Antibody Fv variants against an XRE family transcriptional regulator

The target is an XRE family transcriptional regulator from Hyphomicrobiales: MKIRTARDIGILIKEARTRRGLSQAALAKMINTTQTWVSWIENGKPSAEIGNVLLALTTLGVEMDFQIPPAPTSADHHHNADERHVDDDDDEIPYKL

The starting Fv has a heavy chain (HC) and a light chain (LC), each numbered sequentially: VH: QVQLVQSGAEVKKPGSSVKVSCKASGYTFTKYLISWVRQAPGQGLEYLGYIIAKYDIENYNEKFKGRVTITADKSTSTAYMELSSLRSEDTAVYYCARRGLNFFQRPVDYVWGQGTMVTVSS VL: DVVMTQSPLSLPVTLGQPASISCRSSQSDKFVFTIRDLNWFQQRPGQSPRRLIYKISNRDSGVPDRFSGSGSGTDFTLKISRVEAEDVGVYYCMQDEFTPTTFGQGTKLEIK

This is the structural model for those sequences.
Amino acid sequence: MKIRTARDIGILIKEARTRRGLSQAALAKMINTTQTWVSWIENGKPSAEIGNVLLALTTLGVEMDFQIPPAPTSADHHHNADERHVDDDDDEIPYKL
Amino acid sequence: QVQLVQSGAEVKKPGSSVKVSCKASGYTFTKYLISWVRQAPGQGLEYLGYIIAKYDIENYNEKFKGRVTITADKSTSTAYMELSSLRSEDTAVYYCARRGLNFFQRPVDYVWGQGTMVTVSS
Amino acid sequence: DVVMTQSPLSLPVTLGQPASISCRSSQSDKFVFTIRDLNWFQQRPGQSPRRLIYKISNRDSGVPDRFSGSGSGTDFTLKISRVEAEDVGVYYCMQDEFTPTTFGQGTKLEIK
């Protein structure tokens, strides 16, 4: 499942919870929070303690996998360095005008 | 060393109830959940429900909702499954099984009781 | 409910030969679900079930390395590289990701 927003995480938590047969109150007891907090997170609350969100996901058995795109190859480092040392470093060229 | 010891075999008449016990030892009872599963003679395994004793959280297979009650006594580390309105189709070996509380972040041994034969006959 | 379908249901095997058991889950048309909490149990004659494999491919403690699990999505396999006499019994797959927990029908392994 592709995750981009707090709403996506909320949908995921709700689905994982219901798959396990747990009420919001039951999940709240398991992670030491309130049913209200669980309801807010499942509805996509944009600001939430990341530790509690991760605890909810791991408690429900959700596995998370994060991909870091590979860096560009080093084969082009030399060319980029040349371009950078042309460093009109200070694009503030002092024209005397 | 982890053990689940179940109560003995029972013979019951249709329409009655049975309550099977499952006494746990060798681990902290409240850190795990207990599931109940049955197996009719010559048949496969069928899930009934679970209890998390620490929180009194229960879940039941909807097929048995209304007939199955699962409880726990933390002071004796014992779980119970009660099945009411018994029918001949309920004749089976009933098992309790211990499993991890956090739904597989850190899987633990899946430990089964020895089973309890319940026979329903007129 | 997620239906788990095993194949074959009866598996006669010569001692020392490999064995393979297939397990397939049904899917909801609402979501494309990956089952990751897929387990394999062995039940020897007259005994309680014993877990062999958890989360598709992890061997449980004390399980010989001739047992292996594989698969993903909806299709899963238990393999025994060389069957021994003690392997006689019924093998069940079980999914525990969606309530209710459901089991396959069982595969009876016999020595022929």

All structures and binding effects described here are predicted by computation, and none has been measured.

What happens when the starting design takes HC F104R in CDR-H3 and LC T99R in CDR-L3? The variant is predicted to bind far more weakly, so the start remains the parent sequence, the best design so far. HC Phe104 has no steady contact, whereas LC Thr99 lies against target Arg19, Arg20 and Gly21 and shares a backbone hydrogen bond with Arg19. The variant cannot be placed reliably. Repulsion from the target arginines is plausible, but neither mutation is tested alone.

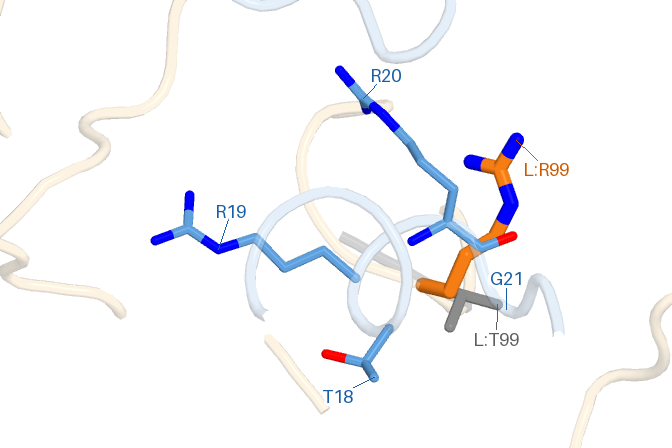
LC T99R is overlaid on the parent pose near target Arg19 and Arg20, with the old side chain gray, the new one orange and target residues blue. These views use one predicted model apiece and draw its polar contacts as dashes; some don't hold up in repeat predictions, and the text doesn't count them.

Does LC F31Y, which adds a hydroxyl to a CDR-L1 ring, make a difference? Predicted binding is about the same, and the parent sequence stays. Neither ring touches the target consistently, so the hydroxyl appears to have no partner.

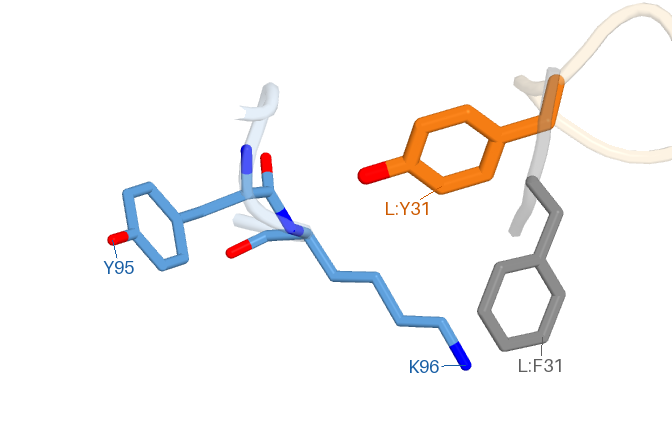
LC F31Y is shown with target Tyr95 and Lys96, the old binder overlaid on the new pose.

How do LC F98Q and LC T99D fare together in CDR-L3? They perform on a par with the parent sequence in silico and are not kept. LC Gln98 rests against target Arg19, as the phenylalanine does. LC Asp99 stops packing against that arginine but keeps the backbone hydrogen bond to it, along with contacts to target Arg20 and Gly21. A grip made through the backbone may explain the tolerance.

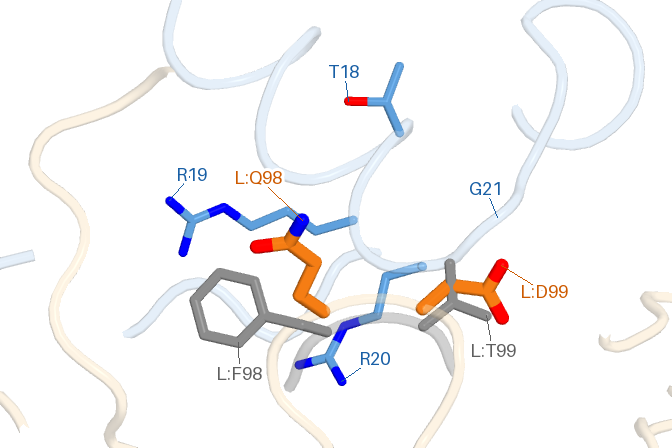
LC T99D and F98Q appear beside target Thr18 through Gly21.

What does shortening a CDR-H2 side chain with HC I57V do? It leaves predicted binding essentially unchanged and is not carried forward. Isoleucine touches target Ala26 and Met30 on a helix, while valine reaches only Ala26. The pose shifts, and the LC Asp96 backbone loses its hydrogen bond to target Arg20, suggesting that these lost contacts are dispensable here.

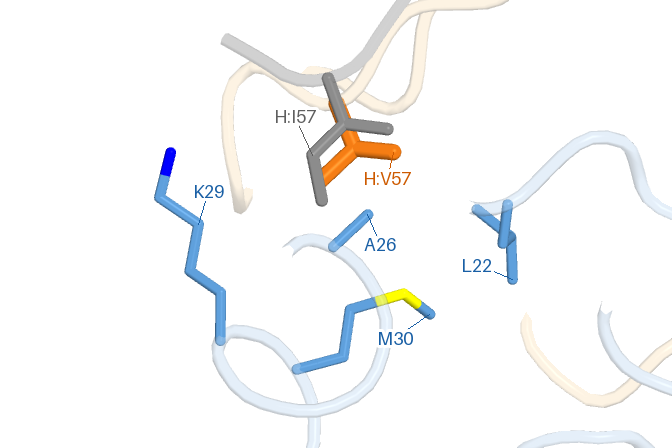
HC I57V is shown with target Leu22, Ala26, Lys29 and Met30.

What follows from combining LC E97Q with LC T99K? The variant underperforms by a wide margin in silico and is dropped. In the parent sequence, LC Glu97 forms a salt bridge with target Arg19 and a backbone hydrogen bond to Arg20. No dependable pose emerges for the variant, but removing a negative charge and adding a positive one beside these arginines is likely unfavorable. Both variants with a basic LC residue 99 fare badly, though each carries another mutation.

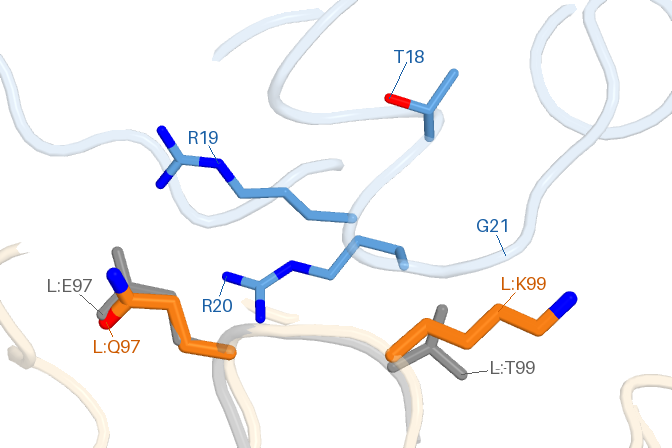
LC T99K and E97Q are overlaid on the parent pose near target Arg19 and Arg20.

How does CDR-H2 respond to HC Y55G with HC I57T? This pair is predicted to bind more weakly, and the parent sequence stands. HC Tyr55 covers target Lys29 and Met30, and HC Ile57 covers Ala26 and Met30. The variant's pose is uncertain, but glycine and threonine offer much less nonpolar surface, which could leave this helix poorly covered.

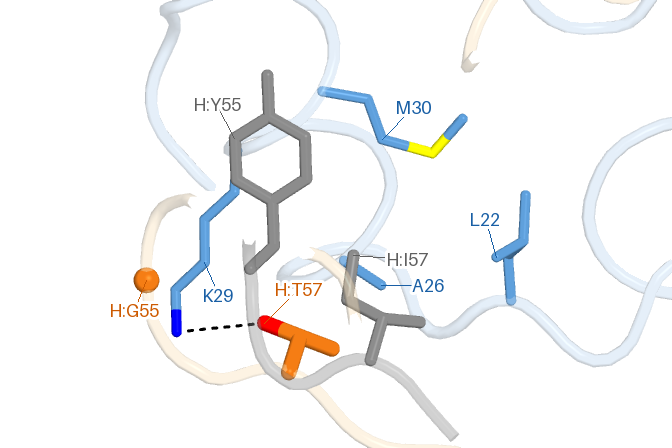
HC I57T and Y55G appear with target Ala26, Lys29 and Met30.

What is the effect of HC F103Q in CDR-H3? The variant roughly matches the parent sequence in silico and is set aside. The ring's contacts with target Arg20, Leu22 and Met30 give way to a glutamine that touches target Gly61 and hydrogen-bonds to its backbone. In the shifted pose, HC Asn102 engages target Thr59 and Gly61, HC Phe104 meets target Val62, and LC Asp96 loses its bond to target Arg20. Gains and losses may cancel.

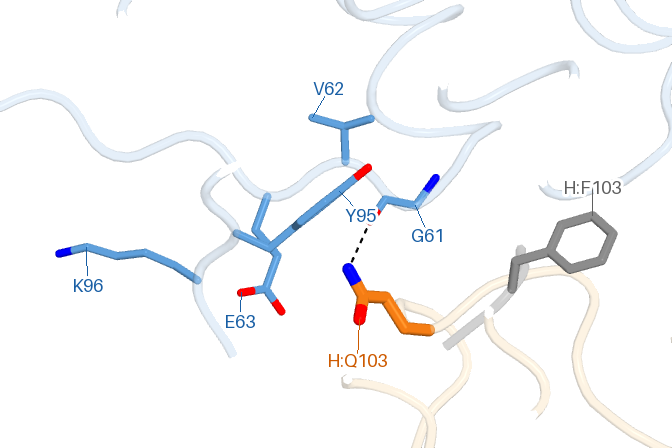
HC F103Q is shown near target Gly61, Val62 and Glu63, the old binder overlaid on the new pose.

What comes of HC N102F in CDR-H3 together with LC T34G in CDR-L1? The variant is predicted to bind more tightly and becomes the parent sequence. HC Asn102 only grazes target Thr58, Thr59 and Gly61, but phenylalanine settles against Arg20, Leu22 and Leu60, where the leucines offer a ring nonpolar surface. LC Gly34 brushes target Arg19, while the threonine has no steady contact.

The pose also shifts: LC Val32 meets target Met1 and Glu15, LC Phe33 meets target Leu12, and HC Phe103 leaves target Arg20. The added packing may explain the gain, but the credit cannot be divided between the mutations.

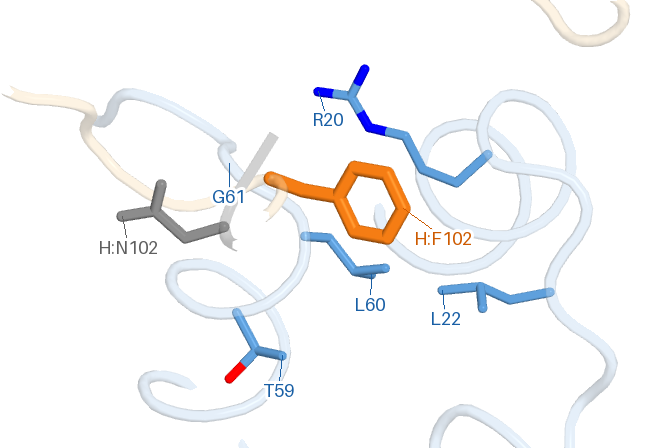
HC N102F is shown with target Arg20, Leu22 and Leu60, the old binder overlaid on the new pose.

How do HC Y55K and LC F33Y compare with this parent sequence? They underperform in silico and are discarded. HC Lys55 still touches target Lys29 and adds hydrogen bonds to its backbone and to target Asn32, but gives up Met30. LC Tyr33 keeps the phenylalanine's contacts with target Leu12 and Arg19 but loses Ala16. The new polar bonds apparently fail to repay the lost nonpolar packing.

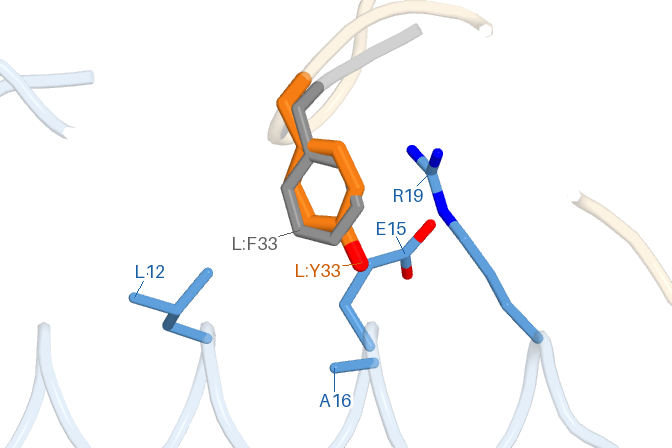
LC F33Y appears with target Leu12, Ala16 and Arg19, the old binder overlaid on the new pose.

What about HC Y55V and LC F33Q at the same positions? The variant is predicted to bind more weakly and is not kept. HC Val55 touches target Lys29 and bonds to it through the backbone, but misses Met30. LC Gln33 retains none of the ring's steady contacts with target Leu12, Ala16 and Arg19, and LC Val32 leaves target Met1. Reduced packing on either helix could be responsible.

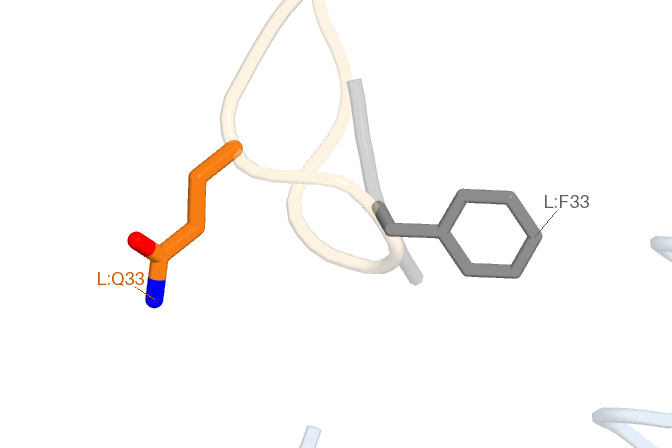
LC F33Q is shown with the old binder overlaid on the new pose and no target residue near enough to draw.

How does LC F31Y behave in the current background? Predicted binding hardly moves, so the parent sequence is retained. Phenylalanine skims target Glu15 and Arg19, whereas tyrosine rests against Glu15, and LC Lys55 gains a salt bridge with target Glu63. The contacts do not explain why these additions bring no benefit.

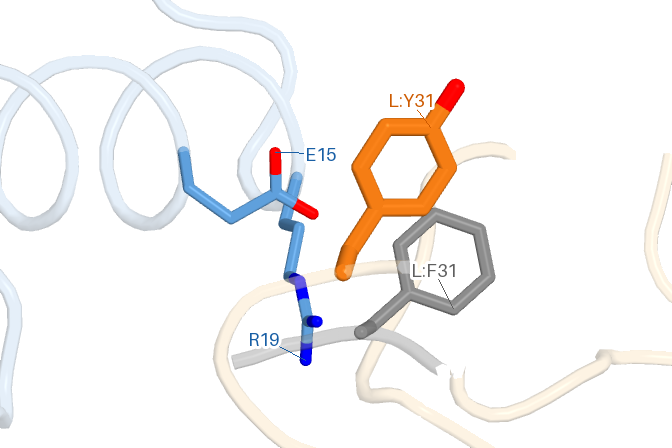
LC F31Y appears beside target Glu15 and Arg19.

What happens when LC G34W puts a large ring into CDR-L1? The result is about level in silico, and glycine stays. The glycine's faint touch on target Arg19 disappears, and tryptophan finds no lasting partner. As the pose shifts, LC Val32 leaves target Met1 and Glu15, and LC Phe33 leaves target Leu12, so those particular contacts seem not to be essential.

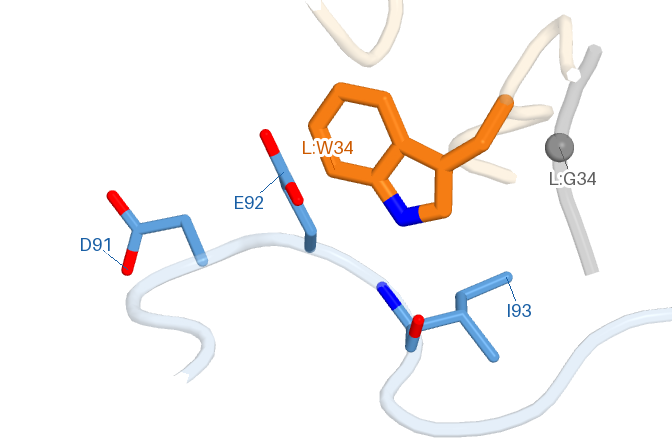
LC G34W is shown with target Asp91, Glu92 and Ile93, the old binder overlaid on the new pose.

Where do HC Y50S and HC F102E leave the design? It is predicted to bind about as tightly as the parent sequence, which is retained. In a shifted pose, HC Ser50 lacks the tyrosine's hydrogen bond to the target Arg20 backbone, and HC Asn59 loses its bond to target Gly21. HC Glu102 trades packing against target Arg20, Leu22 and Leu60 for a salt bridge with Arg20. That charge pairing may offset the losses.

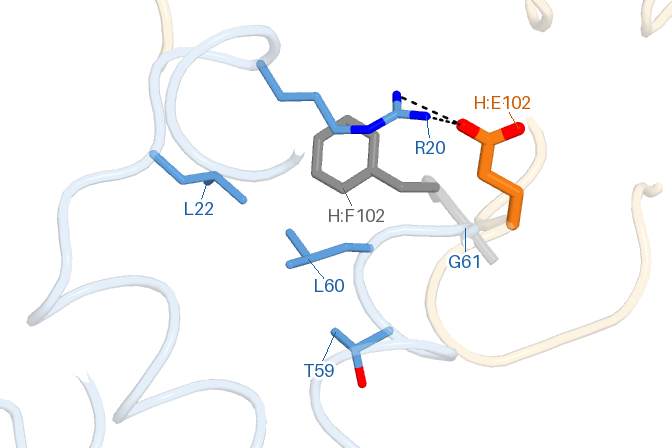
HC F102E appears with target Arg20, Leu22 and Leu60.

What does LC T99Y do on its own? It makes little difference in silico and is not adopted. Like aspartate earlier, tyrosine preserves the backbone hydrogen bond with target Arg19 and the contacts with Arg20 and Gly21, while no longer packing against Arg19. Since a large side chain fits, charge seems a likelier problem than bulk in the arginine and lysine variants.

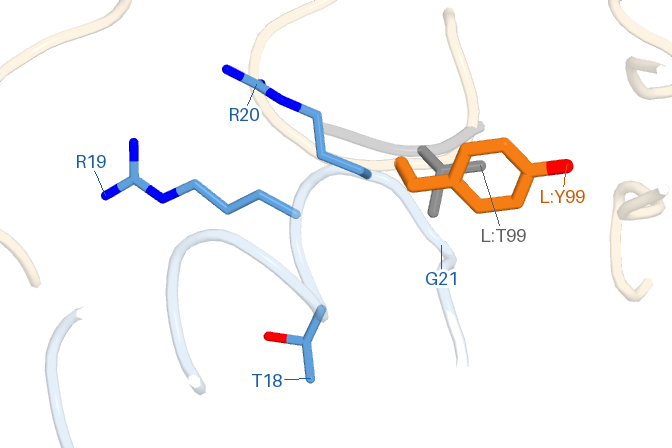
LC T99Y is shown beside target Thr18 through Gly21.

How does LC I35S in CDR-L1 affect the design? This step outperforms the parent sequence in silico and is carried forward. Isoleucine has no steady contact and serine only brushes target Glu63, so the benefit is probably indirect, perhaps from letting the loop settle differently. LC Asp29 gains a salt bridge with target Arg19, and a backbone hydrogen bond to that arginine passes from LC Phe33 to LC Phe31. HC Asn59 moves against target Gly21, while LC Val32 leaves target Met1 and Glu15.

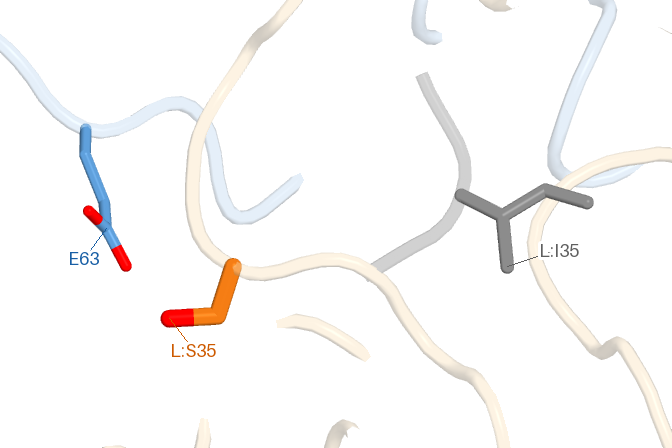
LC I35S appears near target Glu63, the old binder overlaid on the new pose.

What results from pairing HC Y55W with LC F98D? The variant is predicted to bind more tightly, and both mutations join the parent sequence. Tryptophan keeps the tyrosine's packing against target Lys29 and Met30 and adds a hydrogen bond to the Lys29 backbone. LC Asp98 makes only glancing contact with target Arg19, where the ring packs, though its charge may suit the site. LC Thr99 gains contact with target Arg20, and LC Phe33 loses contact with target Glu15. Either mutation, or both, could supply the gain.

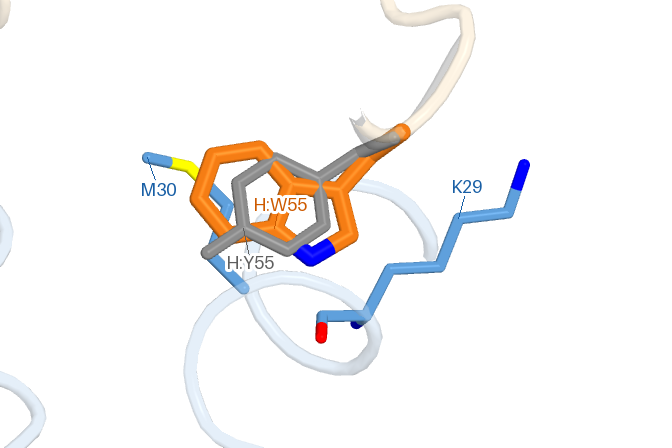
HC Y55W is shown with target Lys29 and Met30.

How do LC D29W and LC K30Y fare in CDR-L1? They roughly tie with the parent sequence in silico and are left out. Both original residues only skim target Arg19 in this model; tryptophan does likewise, and tyrosine has no steady contact. LC Val32 gains packing and LC Glu97 a salt bridge with that arginine. However, HC Arg99 approaches the like-charged target Arg20, LC Thr99 stops packing against Arg20, and LC Phe33 loses a backbone hydrogen bond with target Glu63. These changes plausibly balance.

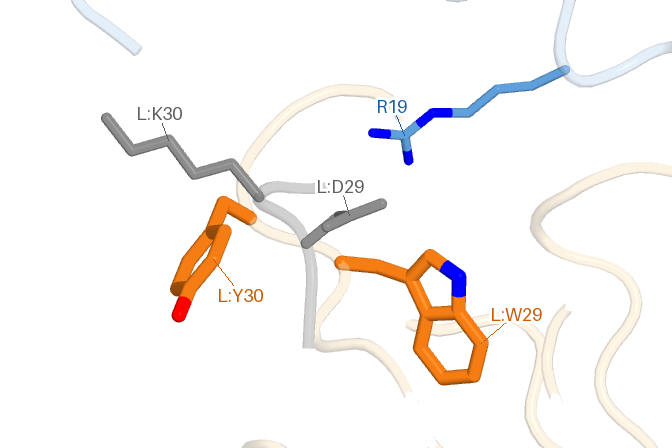
LC K30Y and D29W appear near target Arg19.

The best design in the series carries HC Y55W and N102F with LC T34G, I35S and F98D. It far outperforms the start in silico, and its interface is modelled with moderate confidence.

Its sequence is: VH: QVQLVQSGAEVKKPGSSVKVSCKASGYTFTKYLISWVRQAPGQGLEYLGYIIAKWDIENYNEKFKGRVTITADKSTSTAYMELSSLRSEDTAVYYCARRGLFFFQRPVDYVWGQGTMVTVSS VL: DVVMTQSPLSLPVTLGQPASISCRSSQSDKFVFGSRDLNWFQQRPGQSPRRLIYKISNRDSGVPDRFSGSGSGTDFTLKISRVEAEDVGVYYCMQDEDTPTTFGQGTKLEIK

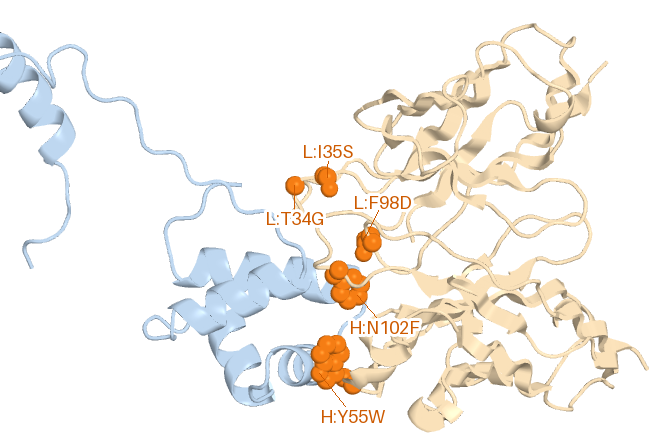
The final complex shows the target in pale blue and the binder in pale orange, with side chains that differ from the start as orange spheres.

The predictions favor a binder that holds the backbone of target Arg19 through Gly21 and covers the nonpolar surfaces nearby. LC Thr99, HC Tyr50 and HC Asn59 supply the hydrogen bonds there, although the HC bonds can be lost without net cost in a variant carrying HC Glu102. LC position 99 accepts threonine, tyrosine or, alongside another mutation, aspartate.

The favored packing comes from aromatic side chains: HC Trp55 on target Lys29 and Met30, HC Phe102 on target Arg20, Leu22 and Leu60, and LC Phe33 on target Ala16, Arg19 and Val62, with its backbone bonded to Glu63. Isoleucine or valine suits HC position 57 beside target Ala26. Serine is preferred to isoleucine at LC position 35, the only gain traced to a single mutation.

With the caution that the evidence comes from paired mutations, the predictions argue against adding positive charge to CDR-L3 near target Arg19 and Arg20, removing the ring at HC position 55, or making LC Phe33 more polar.